Mutating a minibinder against a Panacea domain protein

The target is a Panacea domain-containing protein from Gammaproteobacteria, possibly one domain of a longer chain.

Target sequence: MFKPNKTKQMIGYFIEKSDGEINYTKLLKLLYISDRISLDKRGFPMTYDSYFSMKNGPVLSNTYNQIKDTKTNGSGSCEWRSNLHRSEKNQYYVTWTGDYEYELLSKADLNIMKDVWEEFGKYDVWKLIEHVHTFQEWEHPGTSSRPIPYQKLLTTLGYDEDEAQEIAEEISNEKSIKEFLKNL

The site combines helices bearing Tyr24, Thr25, Tyr64, Val125 and Trp126, strands bearing Glu21, Asn23 and Tyr93, and loops bearing Lys55, Asn56, Lys89 to Tyr92 and His140 to Thr143.

The starting binder has 72 residues: MDEKIEKLLEEVKEKLDKKDFEGLSEEEKEIINAIYYILFEMPEEEMKKFFEKKPEEAIEFLEKVLKVLKKQ

The predicted pose of the binder on its target:
Amino acid sequence: MFKPNKTKQMIGYFIEKSDGEINYTKLLKLLYISDRISLDKRGFPMTYDSYFSMKNGPVLSNTYNQIKDTKTNGSGSCEWRSNLHRSEKNQYYVTWTGDYEYELLSKADLNIMKDVWEEFGKYDVWKLIEHVHTFQEWEHPGTSSRPIPYQKLLTTLGYDEDEAQEIAEEISNEKSIKEFLKNL
Amino acid sequence: MDEKIEKLLEEVKEKLDKKDFEGLSEEEKEIINAIYYILFEMPEEEMKKFFEKKPEEAIEFLEKVLKVLKKQ
């Protein structure tokens, strides 16, 4: 289940590292790489978002929709609109106002994001897009986006098929829902 | 895709990663907004058609984009 408040704090982390503004396509890739590393090392993501293959690489679906709603006039439906804004200087950048808060981020979460920033923070957006295009789970979308299921991503990372399916069901809370429905 | 178009696009991408386009005329802003839309929002198949169907016009457009980017 997507974790919007935790994802907001992850966004704030990368914007703070970028001195208050960042290209939002670059931001989305840093978030994706953070989730990918978390899945690889820990067997669960940080955002719990849905992933799609798009022209410029994998995208966090709910996060991307929220960012698109940041419009410069502040009248959008972005639930993070008290802090996250579309830049007036360049509409492909986002900015931050107010304090950065990290209480929903564990030490392990922060260490992952720190490592991501240290390696990829200096990449321009095009180099980062090139990098994420090398990820095996990314499929060329053609005329529409293509989903990247957690099971597929996990097998790409080296989990066997049964293990990946079990983890994917835990991430979606599908196992608990199925158990509840069985007992009705 | 035409080799000249690919080379122009590479140069555009190198210069386009700017935070601030203050001081541009309305026409120049439209040019910058158009290339951003093409690269970040336009579906890939539509983008390929744009550059392949009328390559001379695509080159002229990219040269206009570079002229704007080089002013900064």

All structures and binding changes here come from computational prediction, and none is measured. Every mutation is in the binder, and each variant is built on and compared with the best design so far, the incumbent.

Methionine 47, in helix 3, only grazes target Lys55. How would changing it to glutamate alter predicted engagement with the target?

Result: It strengthens it, and the variant becomes the incumbent. Glu47 lies against Lys55 and forms a salt bridge, so the gain probably comes from giving that positive charge a partner.

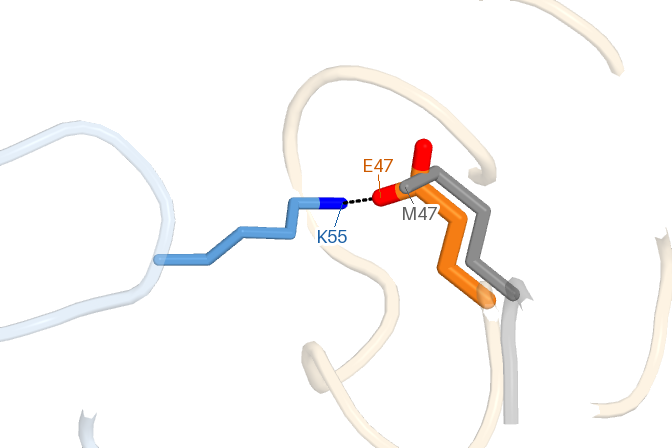
Methionine 47 to glutamate beside target Lys55, with the old side chain gray, the new one orange and target residues blue. The close-ups each come from a single predicted structure, whose polar contacts are dashed; some don't hold up in repeat predictions, and the text doesn't count them.

Phe40, in helix 2, nestles against target Thr25, Tyr92, Val125 and Trp126, while Glu47 pairs with Lys55. Do phenylalanine 40 to valine and glutamate 47 to glutamine together raise, lower or preserve predicted binding?

Result: They lower it sharply, and the binder can no longer be placed with confidence. Valine is probably too small for this largely hydrophobic patch, and glutamine cannot form a salt bridge, but the two effects are not separated.

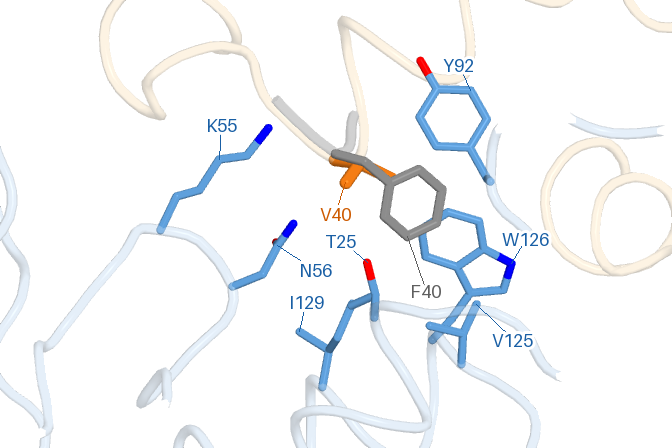
Phenylalanine 40 to valine among target Thr25, Tyr92, Val125 and Trp126.

Glu44, in helix 3, rests on target Lys55 and hydrogen bonds to His140 and the Gly142 backbone. Is modelled binding preserved, improved or reduced by glutamate 44 to leucine?

Result: Greatly reduced. Leucine still touches Lys55 but loses both hydrogen bonds, and new contacts from binder Asp17 to target Asp124 and Val125 do not compensate. This polar corner seems to suit a carboxylate.

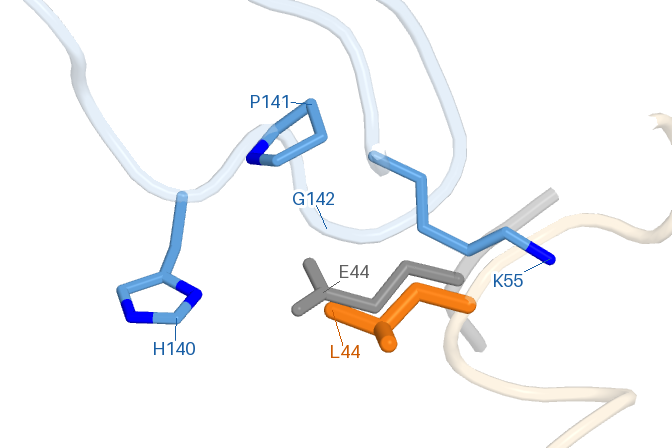
Glutamate 44 to leucine near target Lys55, His140 and Gly142.

Leu16, in helix 1, has no lasting target contact. Leu39, in helix 2, touches target Trp126 and forms backbone hydrogen bonds with Lys55 and Asn56. Might a variant with leucine 16 to methionine and leucine 39 to glutamate be expected to bind more poorly?

Result: No, it is predicted to bind better and becomes the incumbent. Met16 reaches Trp126, Glu39 keeps leucine's contacts, and binder Asp17 gains a hydrogen bond to target Asn23 and contact with Val125. Methionine's flexible reach or an acid near Lys55 could each help, but neither is tested alone.

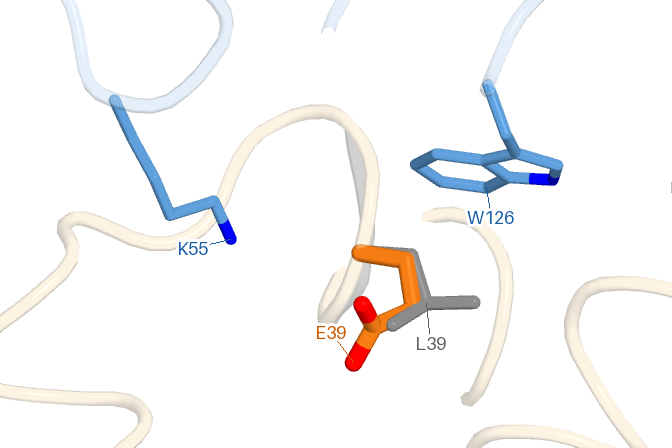
Leucine 39 to glutamate beside target Lys55 and Trp126.

Glu39 now holds those contacts with target Lys55, Asn56 and Trp126. What does glutamate 39 to tyrosine do to predicted affinity?

Result: It reduces it greatly. Tyrosine keeps the same partners, and binder Asp20 even gains a salt bridge to target Lys89, so the contacts do not explain the loss. The ring may be too bulky here.

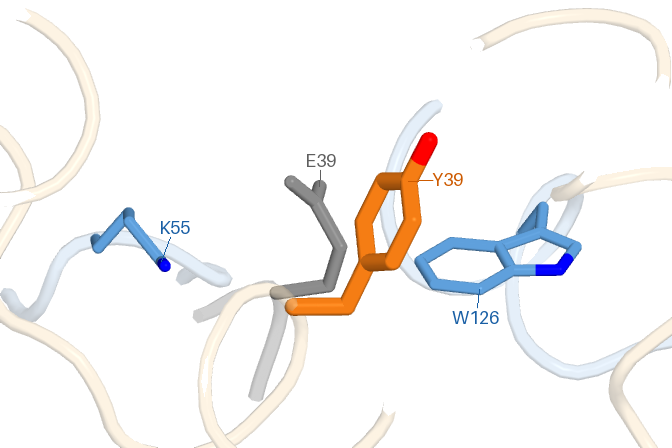
Glutamate 39 to tyrosine beside target Lys55 and Trp126.

Lys13, in helix 1, lies along target Trp126 and makes a backbone hydrogen bond with it. Tyr36, in helix 2, hydrogen bonds to target Asn90 and leans on Asn90 and Tyr92. Do lysine 13 to tryptophan and tyrosine 36 to serine improve or spoil computed binding?

Result: They spoil it badly, leaving no reliable binding arrangement. Tryptophan might crowd Trp126, and serine lacks tyrosine's reach and surface. Either could be responsible.

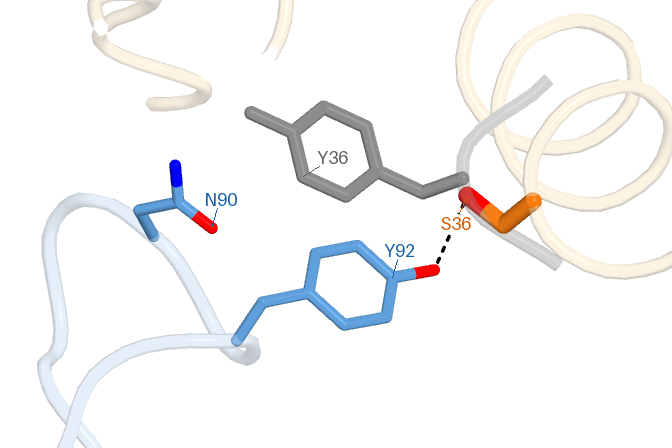
Tyrosine 36 to serine near target Asn90 and Tyr92.

Glu39 contacts target Lys55, Asn56 and Trp126, while Glu44 touches Lys55 and hydrogen bonds to His140. How would glutamate 39 to alanine with glutamate 44 to lysine change predicted engagement?

Result: They weaken it greatly. Ala39 retains its contacts, Lys44 keeps only Lys55, and binder Asp20 gains a salt bridge to target Lys89. Removing two acids and adding a positive charge beside Lys55 is plausibly unfavorable.

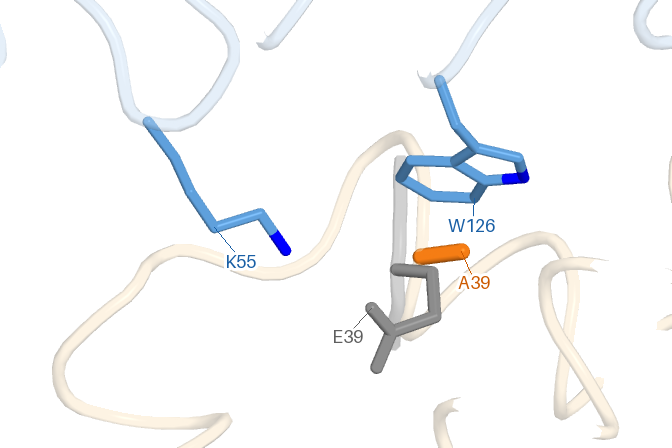
Glutamate 39 to alanine beside target Lys55 and Trp126.

Tyr36 offers its ring and hydroxyl to the target loop at Asn90 and Tyr92. Does tyrosine 36 to methionine raise, lower or preserve predicted binding?

Result: It lowers it sharply, and the binder's placement becomes uncertain. This single mutation suggests that hydrophobic bulk is not enough, and that the ring, the hydroxyl or both matter.

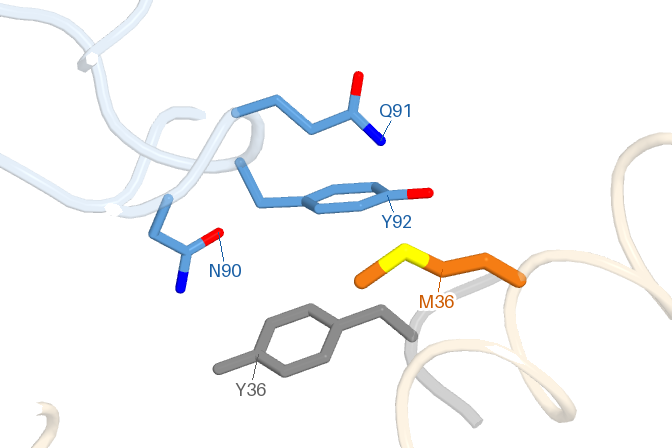
Tyrosine 36 to methionine, laid onto the earlier design's pose, near target Asn90, Gln91 and Tyr92.

In the loop after helix 1, Lys18 makes a backbone hydrogen bond with target Asn90, and Lys19 rests against target Glu21 and Tyr93. Is modelled binding preserved, improved or reduced by lysine 18 to glutamate with lysine 19 to asparagine?

Result: Reduced. Neither new residue holds a stable contact. Binder Asp17 loses target Asn23, Tyr93 and Val125 and approaches the like-charged Asp124, while binder Phe21 meets Tyr93. The loop appears to settle less favorably.

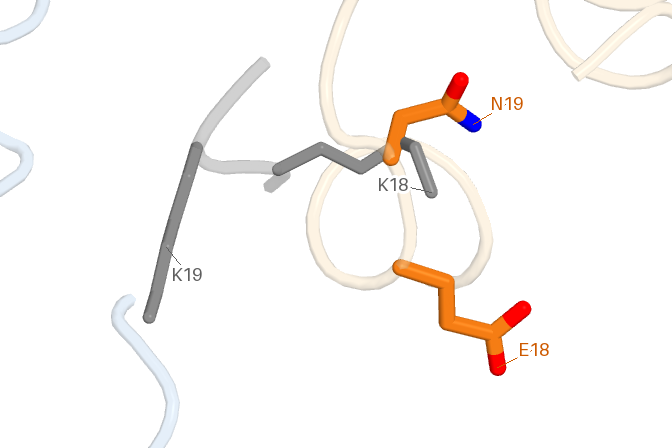
Lysine 18 to glutamate and lysine 19 to asparagine, with the old binder laid onto the new pose and no target residue close enough to draw.

Lys19 lies against target Glu21 and Tyr93. Might the lysine 19 to valine variant be expected to bind more poorly?

Result: Yes, much poorer binding is expected. The backbone bond with target Asn90 passes from position 18 to Val19, binder Lys18 and Phe21 find new partners, and Asp17 loses target Asn23 and Val125. Short, branched valine probably cannot replace a long, positive side chain beside Glu21, and the loop shifts.

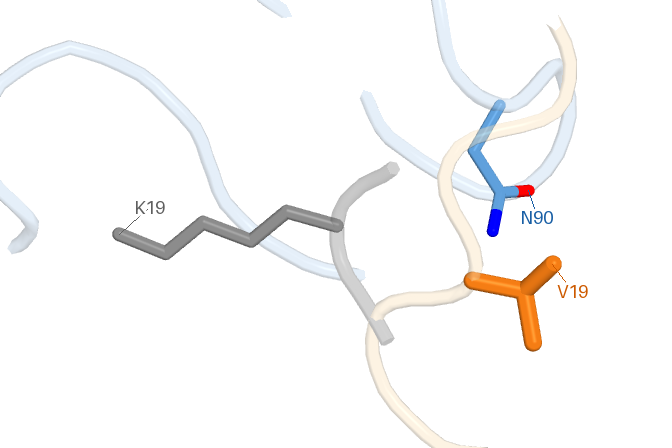
Lysine 19 to valine near target Asn90, with the old binder laid onto the new pose.

The incumbent's Lys18 bonds with target Asn90, and its Lys19 touches Glu21 and Tyr93. What do lysine 18 to aspartate and lysine 19 to histidine do to predicted affinity?

Result: They reduce it greatly. Asp18 hydrogen bonds to target Tyr93 and His19 takes over the Asn90 bond, but binder Asp17 again loses Asn23 and Val125. The new bonds seem a poor trade for the original arrangement.

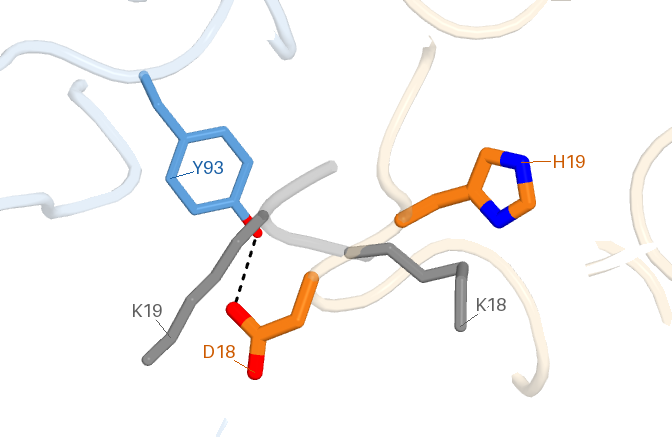
Lysine 18 to aspartate and lysine 19 to histidine near target Tyr93, with the old binder laid onto the new pose.

Glu44 sits against target Lys55 and hydrogen bonds to His140. Does glutamate 44 to lysine, by itself, improve or spoil computed binding?

Result: It spoils it badly, although Lys44 touches both residues and hydrogen bonds to His140. Together with the leucine result, this points to negative charge as what matters. This mutation could also account for the earlier loss alongside Ala39.

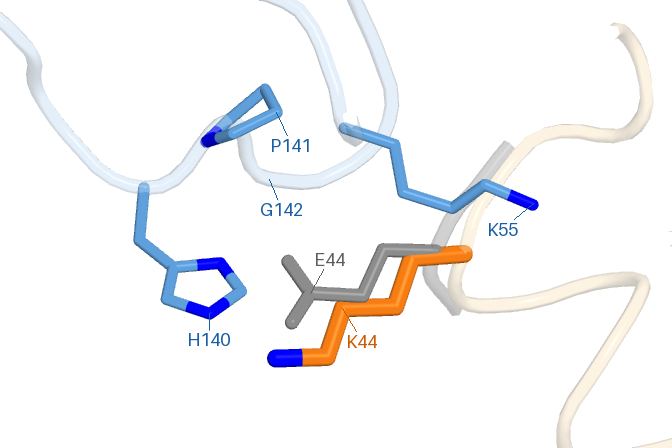
Glutamate 44 to lysine near target Lys55, His140 and Gly142.

The binder's loop residue Asp20 touches target Lys89, and Glu39 contacts Lys55, Asn56 and Trp126. How would aspartate 20 to tyrosine with glutamate 39 to serine change predicted engagement?

Result: They leave it about unchanged, and the incumbent stays. Both positions keep their partners. Serine can supply the same backbone bonds, so neither acid looks essential, though opposing effects could cancel.

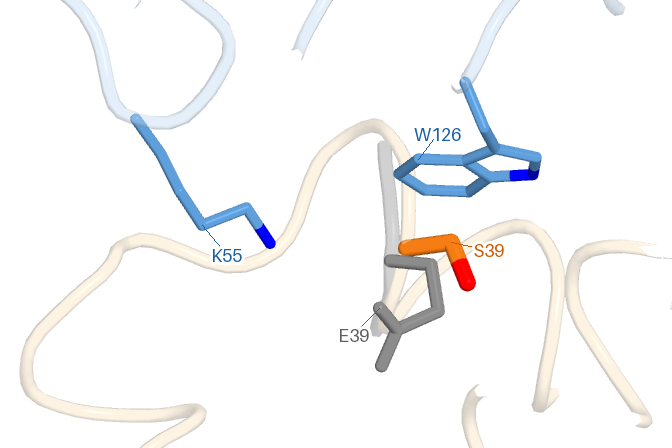
Glutamate 39 to serine beside target Lys55 and Trp126.

Met16 touches target Trp126, while its loop neighbor Asp17 hydrogen bonds to Asn23 and Tyr93 and contacts Val125. Do methionine 16 to phenylalanine and aspartate 17 to glutamate raise, lower or preserve predicted binding?

Result: They lower it sharply, with no dependable placement of the binder. A rigid ring or a longer acid may disturb a close fit, but their shares are unknown.

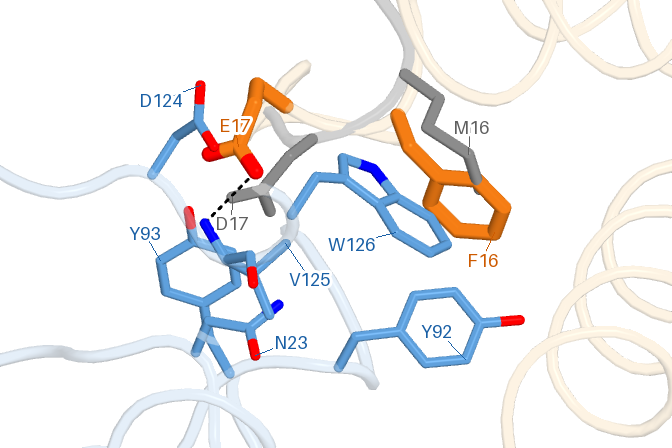
Methionine 16 to phenylalanine and aspartate 17 to glutamate near target Asn23, Tyr93, Val125 and Trp126.

Lys18 makes its backbone hydrogen bond with target Asn90. Is modelled binding preserved, improved or reduced by lysine 18 to tyrosine?

Result: Greatly reduced. Tyr18 hydrogen bonds to target Glu21 and Ser87 and touches Lys89, Asn90 and Tyr93, yet binder Asp17 loses Asn23, Tyr93 and Val125. Accommodating the ring seems to displace a more valuable neighbor.

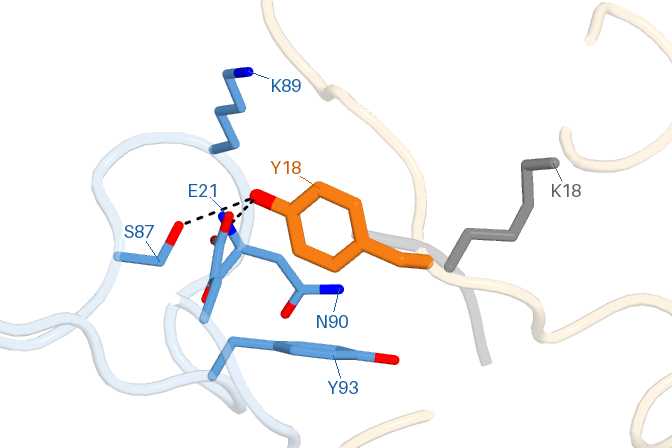
Lysine 18 to tyrosine among target Glu21, Ser87, Lys89, Asn90 and Tyr93.

Asp20 rests on target Lys89, and Tyr37, in helix 2, only brushes target Tyr92. Might a variant with aspartate 20 to serine and tyrosine 37 to aspartate be expected to bind more poorly?

Result: No, it is predicted to bind better and becomes the incumbent. Ser20 keeps Lys89, Asp37 makes a backbone hydrogen bond with Tyr92, and binder Glu41 moves from target Tyr92 to Tyr64. Removing a little-used ring may let helix 2 seat better, though neither mutation is isolated.

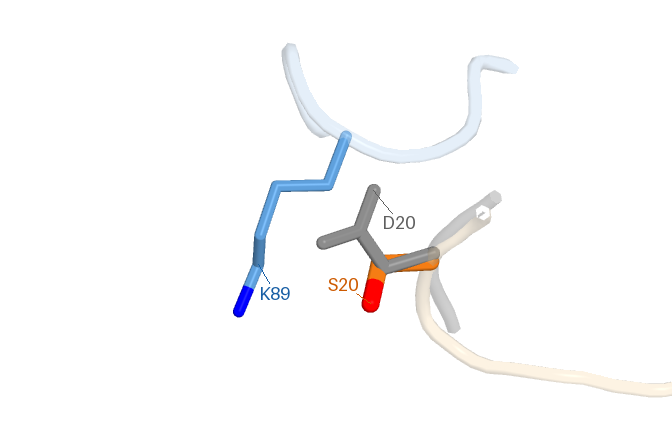
Aspartate 20 to serine beside target Lys89.

This variant is the best overall, carrying Met16, Ser20, Asp37, Glu39 and Glu47. It is predicted to bind far better than the starting design, with a confidently modelled interface.

Final sequence: MDEKIEKLLEEVKEKMDKKSFEGLSEEEKEIINAIYDIEFEMPEEEEKKFFEKKPEEAIEFLEKVLKVLKKQ

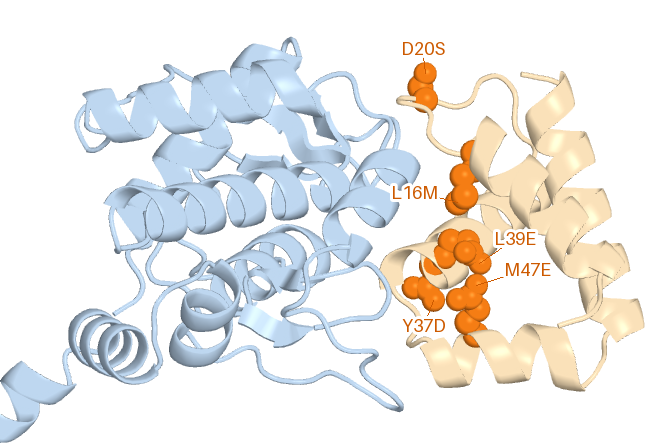
The final complex, with the target pale blue, the binder pale orange and side chains that differ from the start as orange spheres.

The predictions favor acids at binder positions 44 and 47, beside target Lys55, and a Tyr36 against target Asn90 and Tyr92. They favor keeping Asp17 bonded to target Asn23 and Tyr93, with lysines at 18 and 19, since every variant at those two positions costs Asp17 contacts.

Around target Trp126, the best design uses Lys13, Met16 and Phe40, though these are only changed in pairs. Binder Glu41 hydrogen bonds to target Tyr24 and Tyr64. Positions 38, 39 and 42 make backbone bonds with target Lys55, and glutamate or serine appears acceptable at 39. Position 20 seems tolerant, and aspartate at 37 fits alongside Ser20.

The predictions disfavor leucine or lysine at 44, methionine at 36, tyrosine at 18 or 39, valine at 19, and new contacts gained at the expense of Asp17.